Interviewer: How does a nanobody grip a surface where tyrosines and hydrophobic side chains lie among charged groups that are costly to bury? That is the problem posed by this CdiI C-terminal domain-containing protein from Pectobacteriaceae.

Target: MVNIQDIDTEINIYPIEKIENEDMQDTAYDAWLKMYIELTAKGIKFNAEWGCYISDLKELHKKLTEIKNNDFPTRYLFSPNENMVSLNFEKNGSETYCVEYTLHTDIRSDTYVRGISYIDIPTMESLIIGVKNLIDY

Starting nanobody: EVQLVESGGGLVQPGRSLTLSCAASGFTLKGNFMGWYRQAPGKQRELVAAIFPIFTYYADSVKGRFTISRDNAKNSIYLQMNSLRPEDTALYYCAAVLKSDSSRWYWGQGTQVTVSS

Predicted starting complex, target first:
Amino acid sequence: MVNIQDIDTEINIYPIEKIENEDMQDTAYDAWLKMYIELTAKGIKFNAEWGCYISDLKELHKKLTEIKNNDFPTRYLFSPNENMVSLNFEKNGSETYCVEYTLHTDIRSDTYVRGISYIDIPTMESLIIGVKNLIDY
Amino acid sequence: EVQLVESGGGLVQPGRSLTLSCAASGFTLKGNFMGWYRQAPGKQRELVAAIFPIFTYYADSVKGRFTISRDNAKNSIYLQMNSLRPEDTALYYCAAVLKSDSSRWYWGQGTQVTVSS
Repeated sequence: MVNIQDIDTEINIYPIEKIENEDMQDTAYDAWLKMYIELTAKGIKFNAEWGCYISDLKELHKKLTEIKNNDFPTRYLFSPNENMVSLNFEKNGSETYCVEYTLHTDIRSDTYVRGISYIDIPTMESLIIGVKNLIDY
Repeated sequence: EVQLVESGGGLVQPGRSLTLSCAASGFTLKGNFMGWYRQAPGKQRELVAAIFPIFTYYADSVKGRFTISRDNAKNSIYLQMNSLRPEDTALYYCAAVLKSDSSRWYWGQGTQVTVSS
């Protein structure tokens, strides 16, 4: 699973089911991963089912690895397919990362939760491994 | 050492019931993720039921028929499966993720459920 956590906020992402893409003509869309996301923050609890392609997660893994290694650029907007889940990653000084999240209740919903979490190096490392585990589900 | 041991699978007729059990050792259930996954031959693994911190999840195909429960004193989770159908035939796995290392998954060996006349 993927965990994004600071003192006040916890975001968890769990795999539900991988659905193979029958149309093999488009190599950008290898398989669809159905997932569960939950957020706990001060006074807020949120959960939703969502999904993206495995190729979206591969790009996320690559970009997070580049950010952790201080490779340019030091920011990445992860906003796959229909924008139900958006995570904007940015290096924040030498030892922390800023994660701005926007989580919609469903596709095309006007209802969403937005906030900012600051995570440390160990949390970024665990997050990168967690994304790899989703890719390999 | 973390271990998950499933039991309660078997061969049953359609419309009958089974209860699956998963006994956990090496950690306590409270505060940790536990869930039931299944995999039928030729199919991808799917989450059947889970107790998340703020929500109890059921796959659409099992809603109203299956119930997940937890017994913290026995350090176990259960899956009550009612009104079983042939399409519920699968290898059922217990899964855990510990808060102490959210990147690591623990799986049991699975228990076979076969629904056939």

Designer: The structures are models, and every effect on binding is an estimate untested by experiment. Numbering runs sequentially along each chain, without an antibody scheme.

Interviewer: Can the I54->V, F55->N variant out-bind the start?

Designer: Yes, by a large predicted margin, so both CDR2 edits carry forward. V54 still rests against target E38 and K45 and adds a backbone hydrogen bond to E38. Position 55, now smaller and polar, trades target Y36 for N47. Either edit could be responsible.

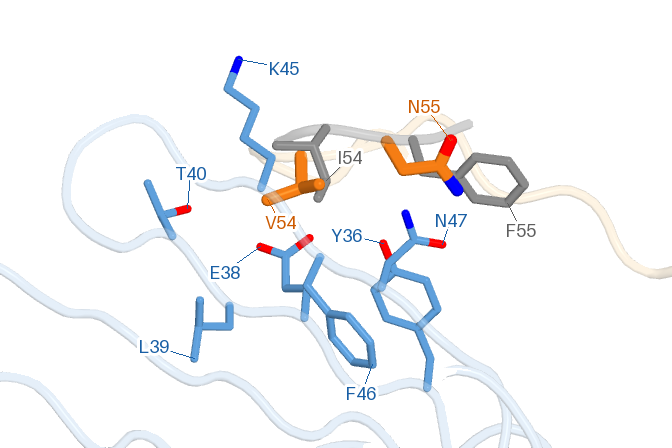
I54->V and F55->N, with old side chains gray, new ones orange, and target residues, including Y36, E38, K45 and N47, blue. In every panel, a dashed line is a polar contact in that particular model; the discussion ignores those that don't recur across predictions.

Interviewer: How does binding shift, if at all, with F52->G and Y57->F?

Designer: It shifts sharply downward in the prediction. Glycine gives up the ring that lay against target Y14 and Y36. F57 reaches Y36, but apparently cannot compensate.

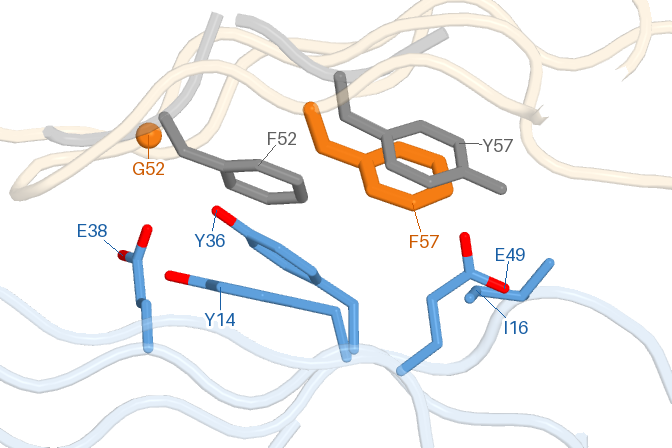
F52->G and Y57->F near target Y14, I16 and Y36.

Interviewer: Does the F52->T, Y57->W variant bind more tightly than the running best?

Designer: No, it is predicted to bind about as tightly and is set aside. T52 keeps target Y14 and hydrogen-bonds to E38, while W57 bonds to target E49. Contacts lost at binder positions 54 and 55 may offset these gains.

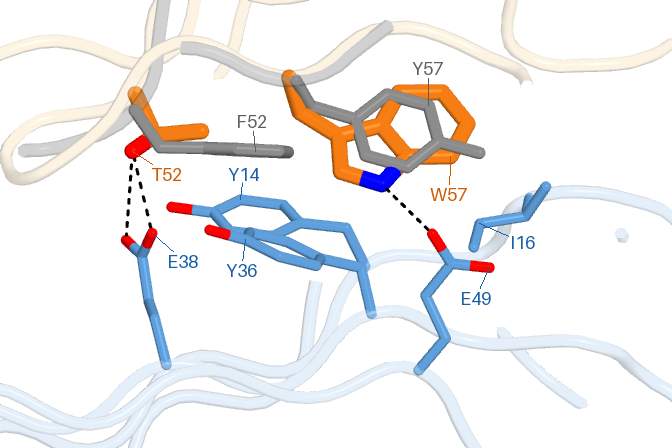
F52->T and Y57->W near target Y14, E38 and E49.

Interviewer: Can a variant with F52->G, P53->K and S102->P out-bind the running best?

Designer: No, its predicted binding falls short. Glycine again abandons both target tyrosines, and K53 only grazes target E10 and E38 despite its complementary charge. In CDR3, P102 merely brushes target M1 and S126.

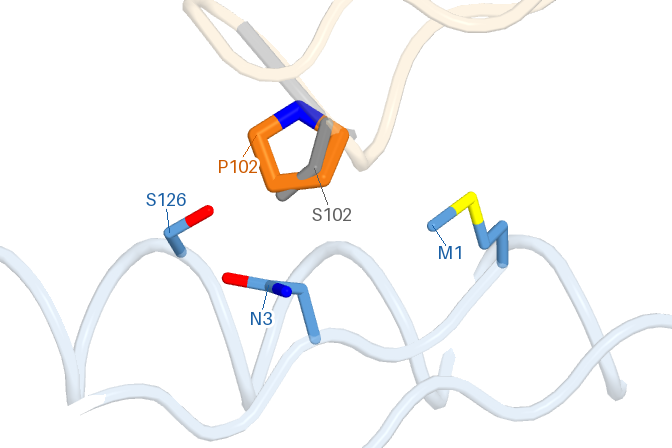
S102->P near target M1, N3 and S126.

Interviewer: How does binding respond to F52->T with V54->I?

Designer: Modeled binding rises greatly, making this the running best. T52 hydrogen-bonds to target E38, and binder N55 to target Y36. I54 nestles against target E10, E38, L39 and T40, its backbone bonding to K45. Threonine only tied when paired with W57, so its surroundings seem to matter.

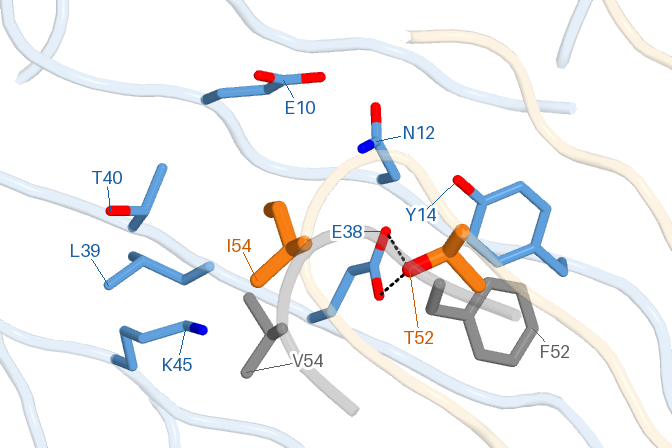
F52->T and V54->I near target Y14, E38, T40 and K45.

Interviewer: Do I54->V, Y57->D and S102->K give tighter binding?

Designer: No, predicted binding is far weaker. D57 loses target I16 and puts a negative charge near E38, probably repelling it, while V54 makes only glancing contact. A salt bridge from K102 to target E10 does not rescue the combination.

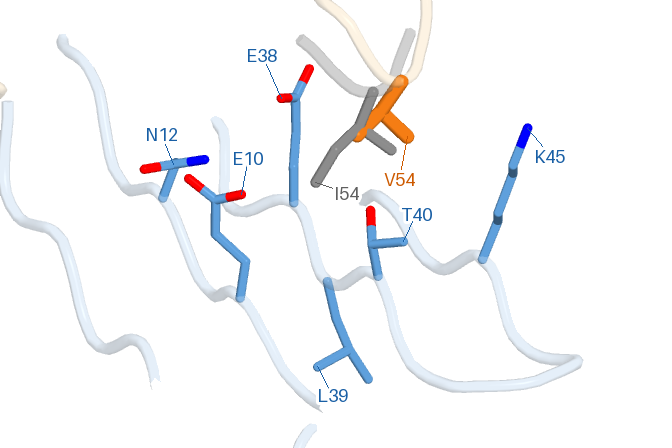
I54->V near target E38, T40 and K45.

Interviewer: Can the T52->I, I54->P, Y57->R variant out-bind the running best?

Designer: No, it is predicted to fall far short. R57 forms a salt bridge with target E38, but I52 has no hydroxyl to offer that carboxylate, and P54 loses steady contact. The whole nanobody also shifts position.

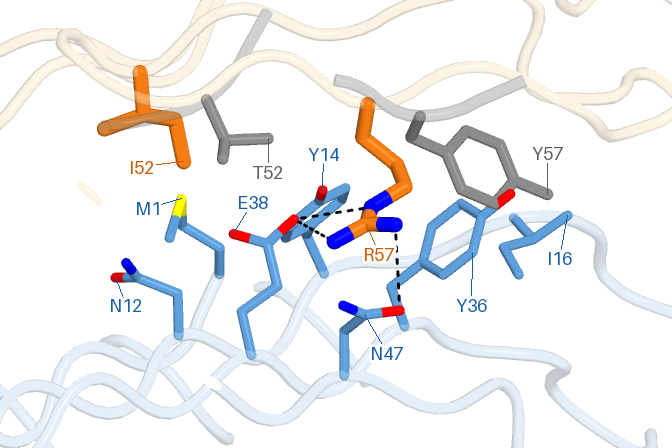
T52->I and Y57->R near target Y14, Y36, E38 and N47.

Interviewer: Which way does binding move with Y57->W, K99->R and S102->N?

Designer: Downward, by the prediction. W57 preserves tyrosine's contacts, R99 forms a salt bridge with target E10, and N102 makes several hydrogen bonds. None of that explains a decline, though binder W105 slipping off target M1 and Y14 might.

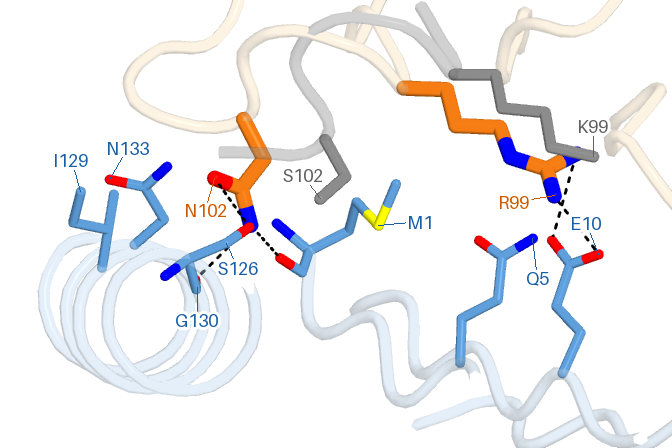
K99->R and S102->N near target M1, E10, S126 and N133.

Interviewer: Does the T52->G, I54->S variant bind more tightly?

Designer: No, it is expected to bind far less tightly. Both edits remove branched side chains that lay against target E38. The model cannot place this nanobody reliably, so its new contacts are unknown.

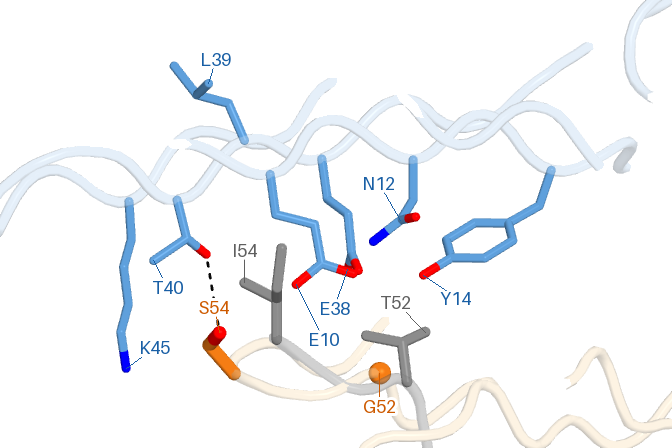
T52->G and I54->S near target Y14, E38 and K45.

Interviewer: Can F33->L, S102->L and W105->Y beat the running best?

Designer: No, computed binding falls far short. L33, in CDR1, retains target Y14, but L102 loses hydrogen bonds to target M1 and S126. Y105 leaves target M1 and Y14 for N133 and Y137. Its new hydrogen bonds may be poor compensation for tryptophan's broad ring.

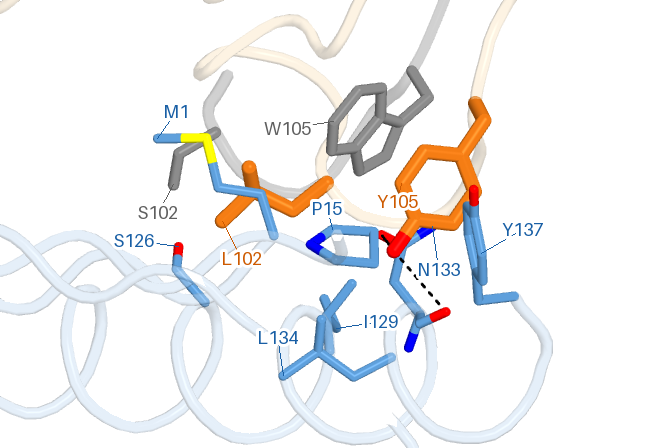
S102->L and W105->Y near target M1, P15, N133 and Y137.

Interviewer: How does binding shift with T52->F, N55->H and W105->F?

Designer: Steeply downward in the model. F52 regains target Y36 but forfeits the hydrogen bond to E38. H55 touches target Y36 without asparagine's bond, and F105 no longer reaches target Y14. Any of these losses could contribute.

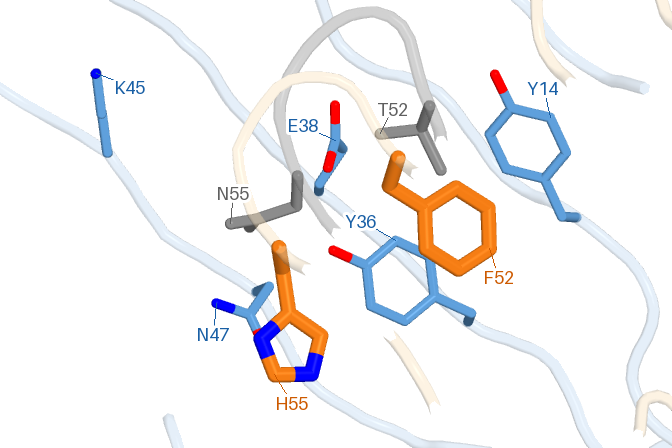
T52->F and N55->H near target Y14, Y36, E38 and N47.

Interviewer: Does the K30->S, I54->V, S102->P variant bind more tightly?

Designer: Yes, it is predicted to, and all three edits carry forward. Position 30 has no lasting contact either way. V54 touches less of the target but keeps its backbone bond to K45. P102 keeps the backbone pairing with target M1 and meets N3, while binder F33 and L47 gain packing. The credit cannot be assigned to one edit.

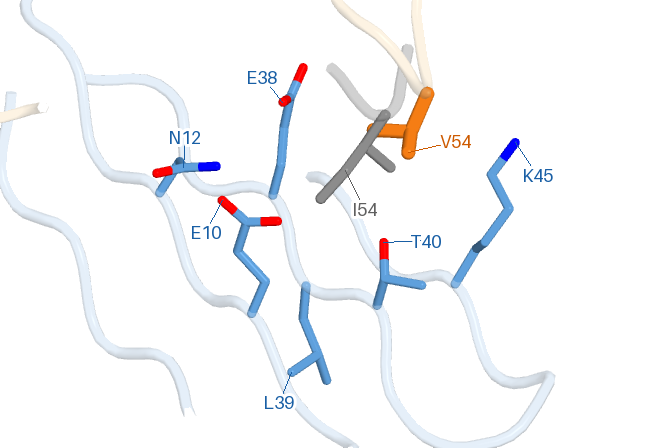
I54->V near target E38, T40 and K45.

Interviewer: Can the V54->G, K99->S, W105->F variant out-bind this running best?

Designer: No, its predicted affinity is much lower. G54 stops packing against target E38. S99 loses lysine's salt bridge to target E10 and hydrogen bond to Q5, and F105 retains only target P15. The smaller side chains seem to lack the necessary reach.

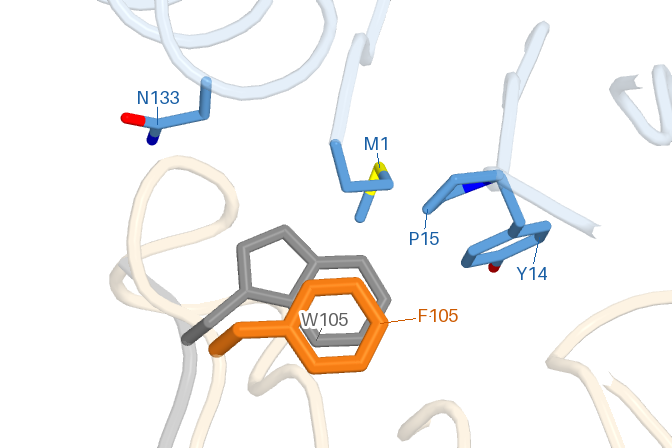
W105->F near target M1, Y14, P15 and N133.

Interviewer: What happens to binding with N55->H, Y57->M and P102->L?

Designer: It is predicted to drop sharply. H55 loses the hydrogen bond to target Y36, and M57 touches only Y36 where tyrosine also covered target I16 and E49. L102 exchanges backbone pairing with target M1 for a bond to N133. Both loops probably suffer.

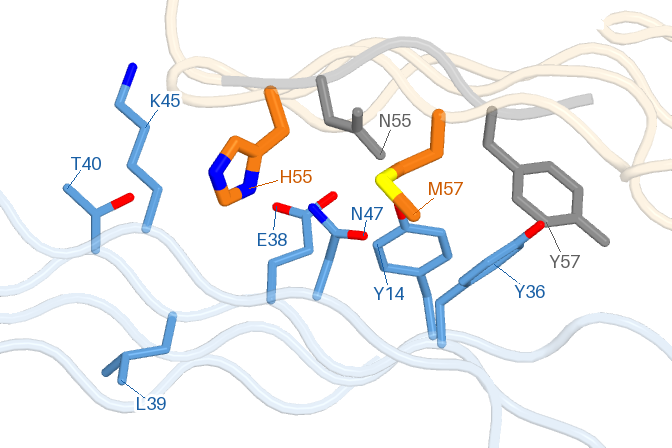
N55->H and Y57->M near target Y36, E38 and K45.

Interviewer: Do F33->Y, P102->R and S103->K tighten binding?

Designer: No, predicted binding is far weaker. Larger side chains replace residues that sat against target M1, N3 and I129, so crowding is conceivable. With no dependable model of this complex, contacts cannot settle it.

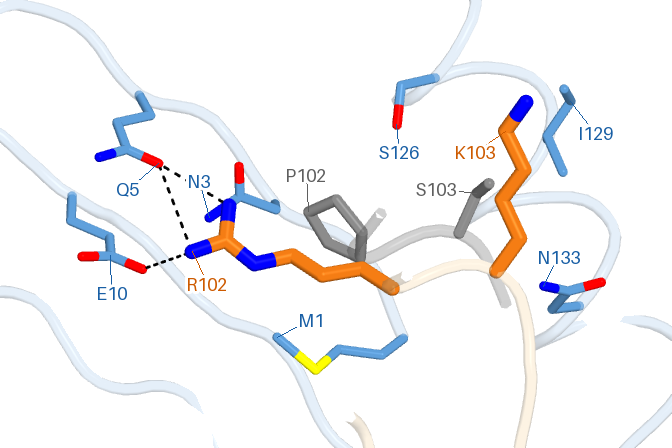
P102->R and S103->K near target M1, N3, S126 and I129.

Interviewer: Can F33->M, T52->Q and V54->F beat the running best?

Designer: No, modeled binding falls far short. M33 loses target M1, Q52 touches target E38 without a hydrogen bond, and F54 loses both its packing on E38 and its backbone bond to target K45. Compact, branched residues may fit this stretch of CDR2 better.

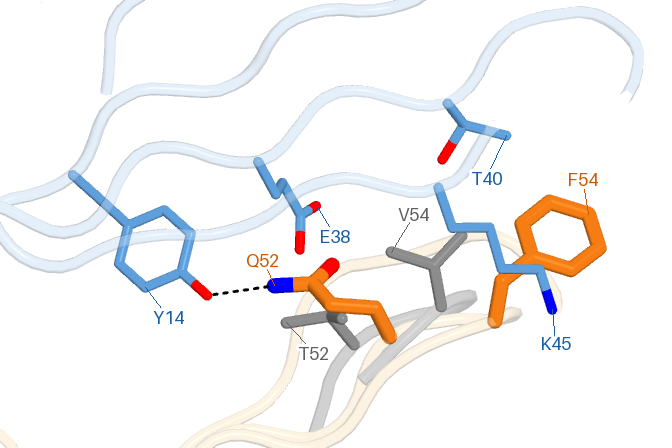
T52->Q and V54->F near target Y14, E38 and K45.

Interviewer: How does binding shift with T52->N and S103->R?

Designer: Far downward, the prediction says. N52 still hydrogen-bonds to target E38 but loses Y14, suggesting that threonine's packing matters too. R103 keeps serine's contacts, yet neighboring P102 loses its backbone pairing with target M1, so either edit could be responsible.

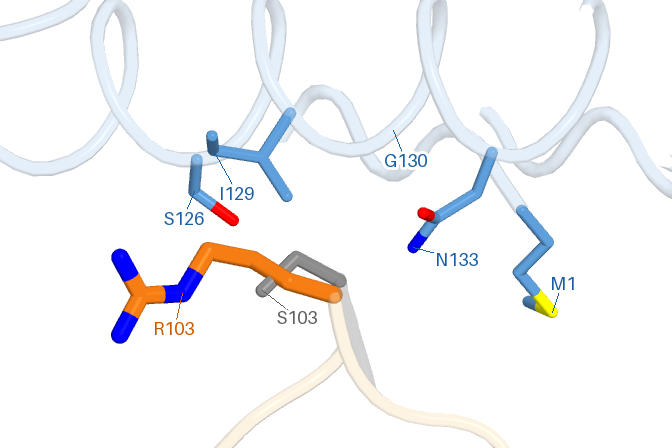
S103->R near target M1, S126, I129 and N133.

Interviewer: Which design ranks highest overall?

Designer: The one carrying K30->S, F52->T, I54->V, F55->N and S102->P, which is predicted to bind far better than the start.

Its sequence: EVQLVESGGGLVQPGRSLTLSCAASGFTLSGNFMGWYRQAPGKQRELVAAITPVNTYYADSVKGRFTISRDNAKNSIYLQMNSLRPEDTALYYCAAVLKSDPSRWYWGQGTQVTVSS

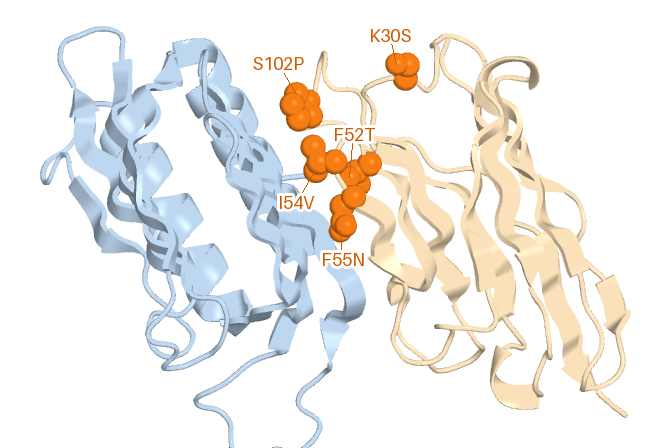
The final complex, with the target pale blue, the binder pale orange, and side chains that differ from the start as orange spheres.

Interviewer: What does this target want from a binder?

Designer: The edits came in groups, so each preference is an inference. In CDR2, the predictions favor threonine at 52, which both touches target Y14 and bonds to E38. They also favor valine or isoleucine at 54, asparagine at 55 to bond with target Y36, and tyrosine at 57 to span target I16, Y36 and E49.

In CDR3, they favor lysine at 99 opposite target E10, proline or serine at 102 pairing with the backbone of target M1, a small serine at 103, and tryptophan at 105 across target M1, Y14 and P15. Binder F33 adds aromatic packing. Framework Y37 and L47 bond to the target's backbone, though neither is varied.

The predictions disfavor glycine at 52, a negative charge at 57, smaller rings at 105 and long basic residues at 103. Above all, they favor keeping close packing and hydrogen bonds together, since variants that gain a salt bridge while losing that fit rank lower.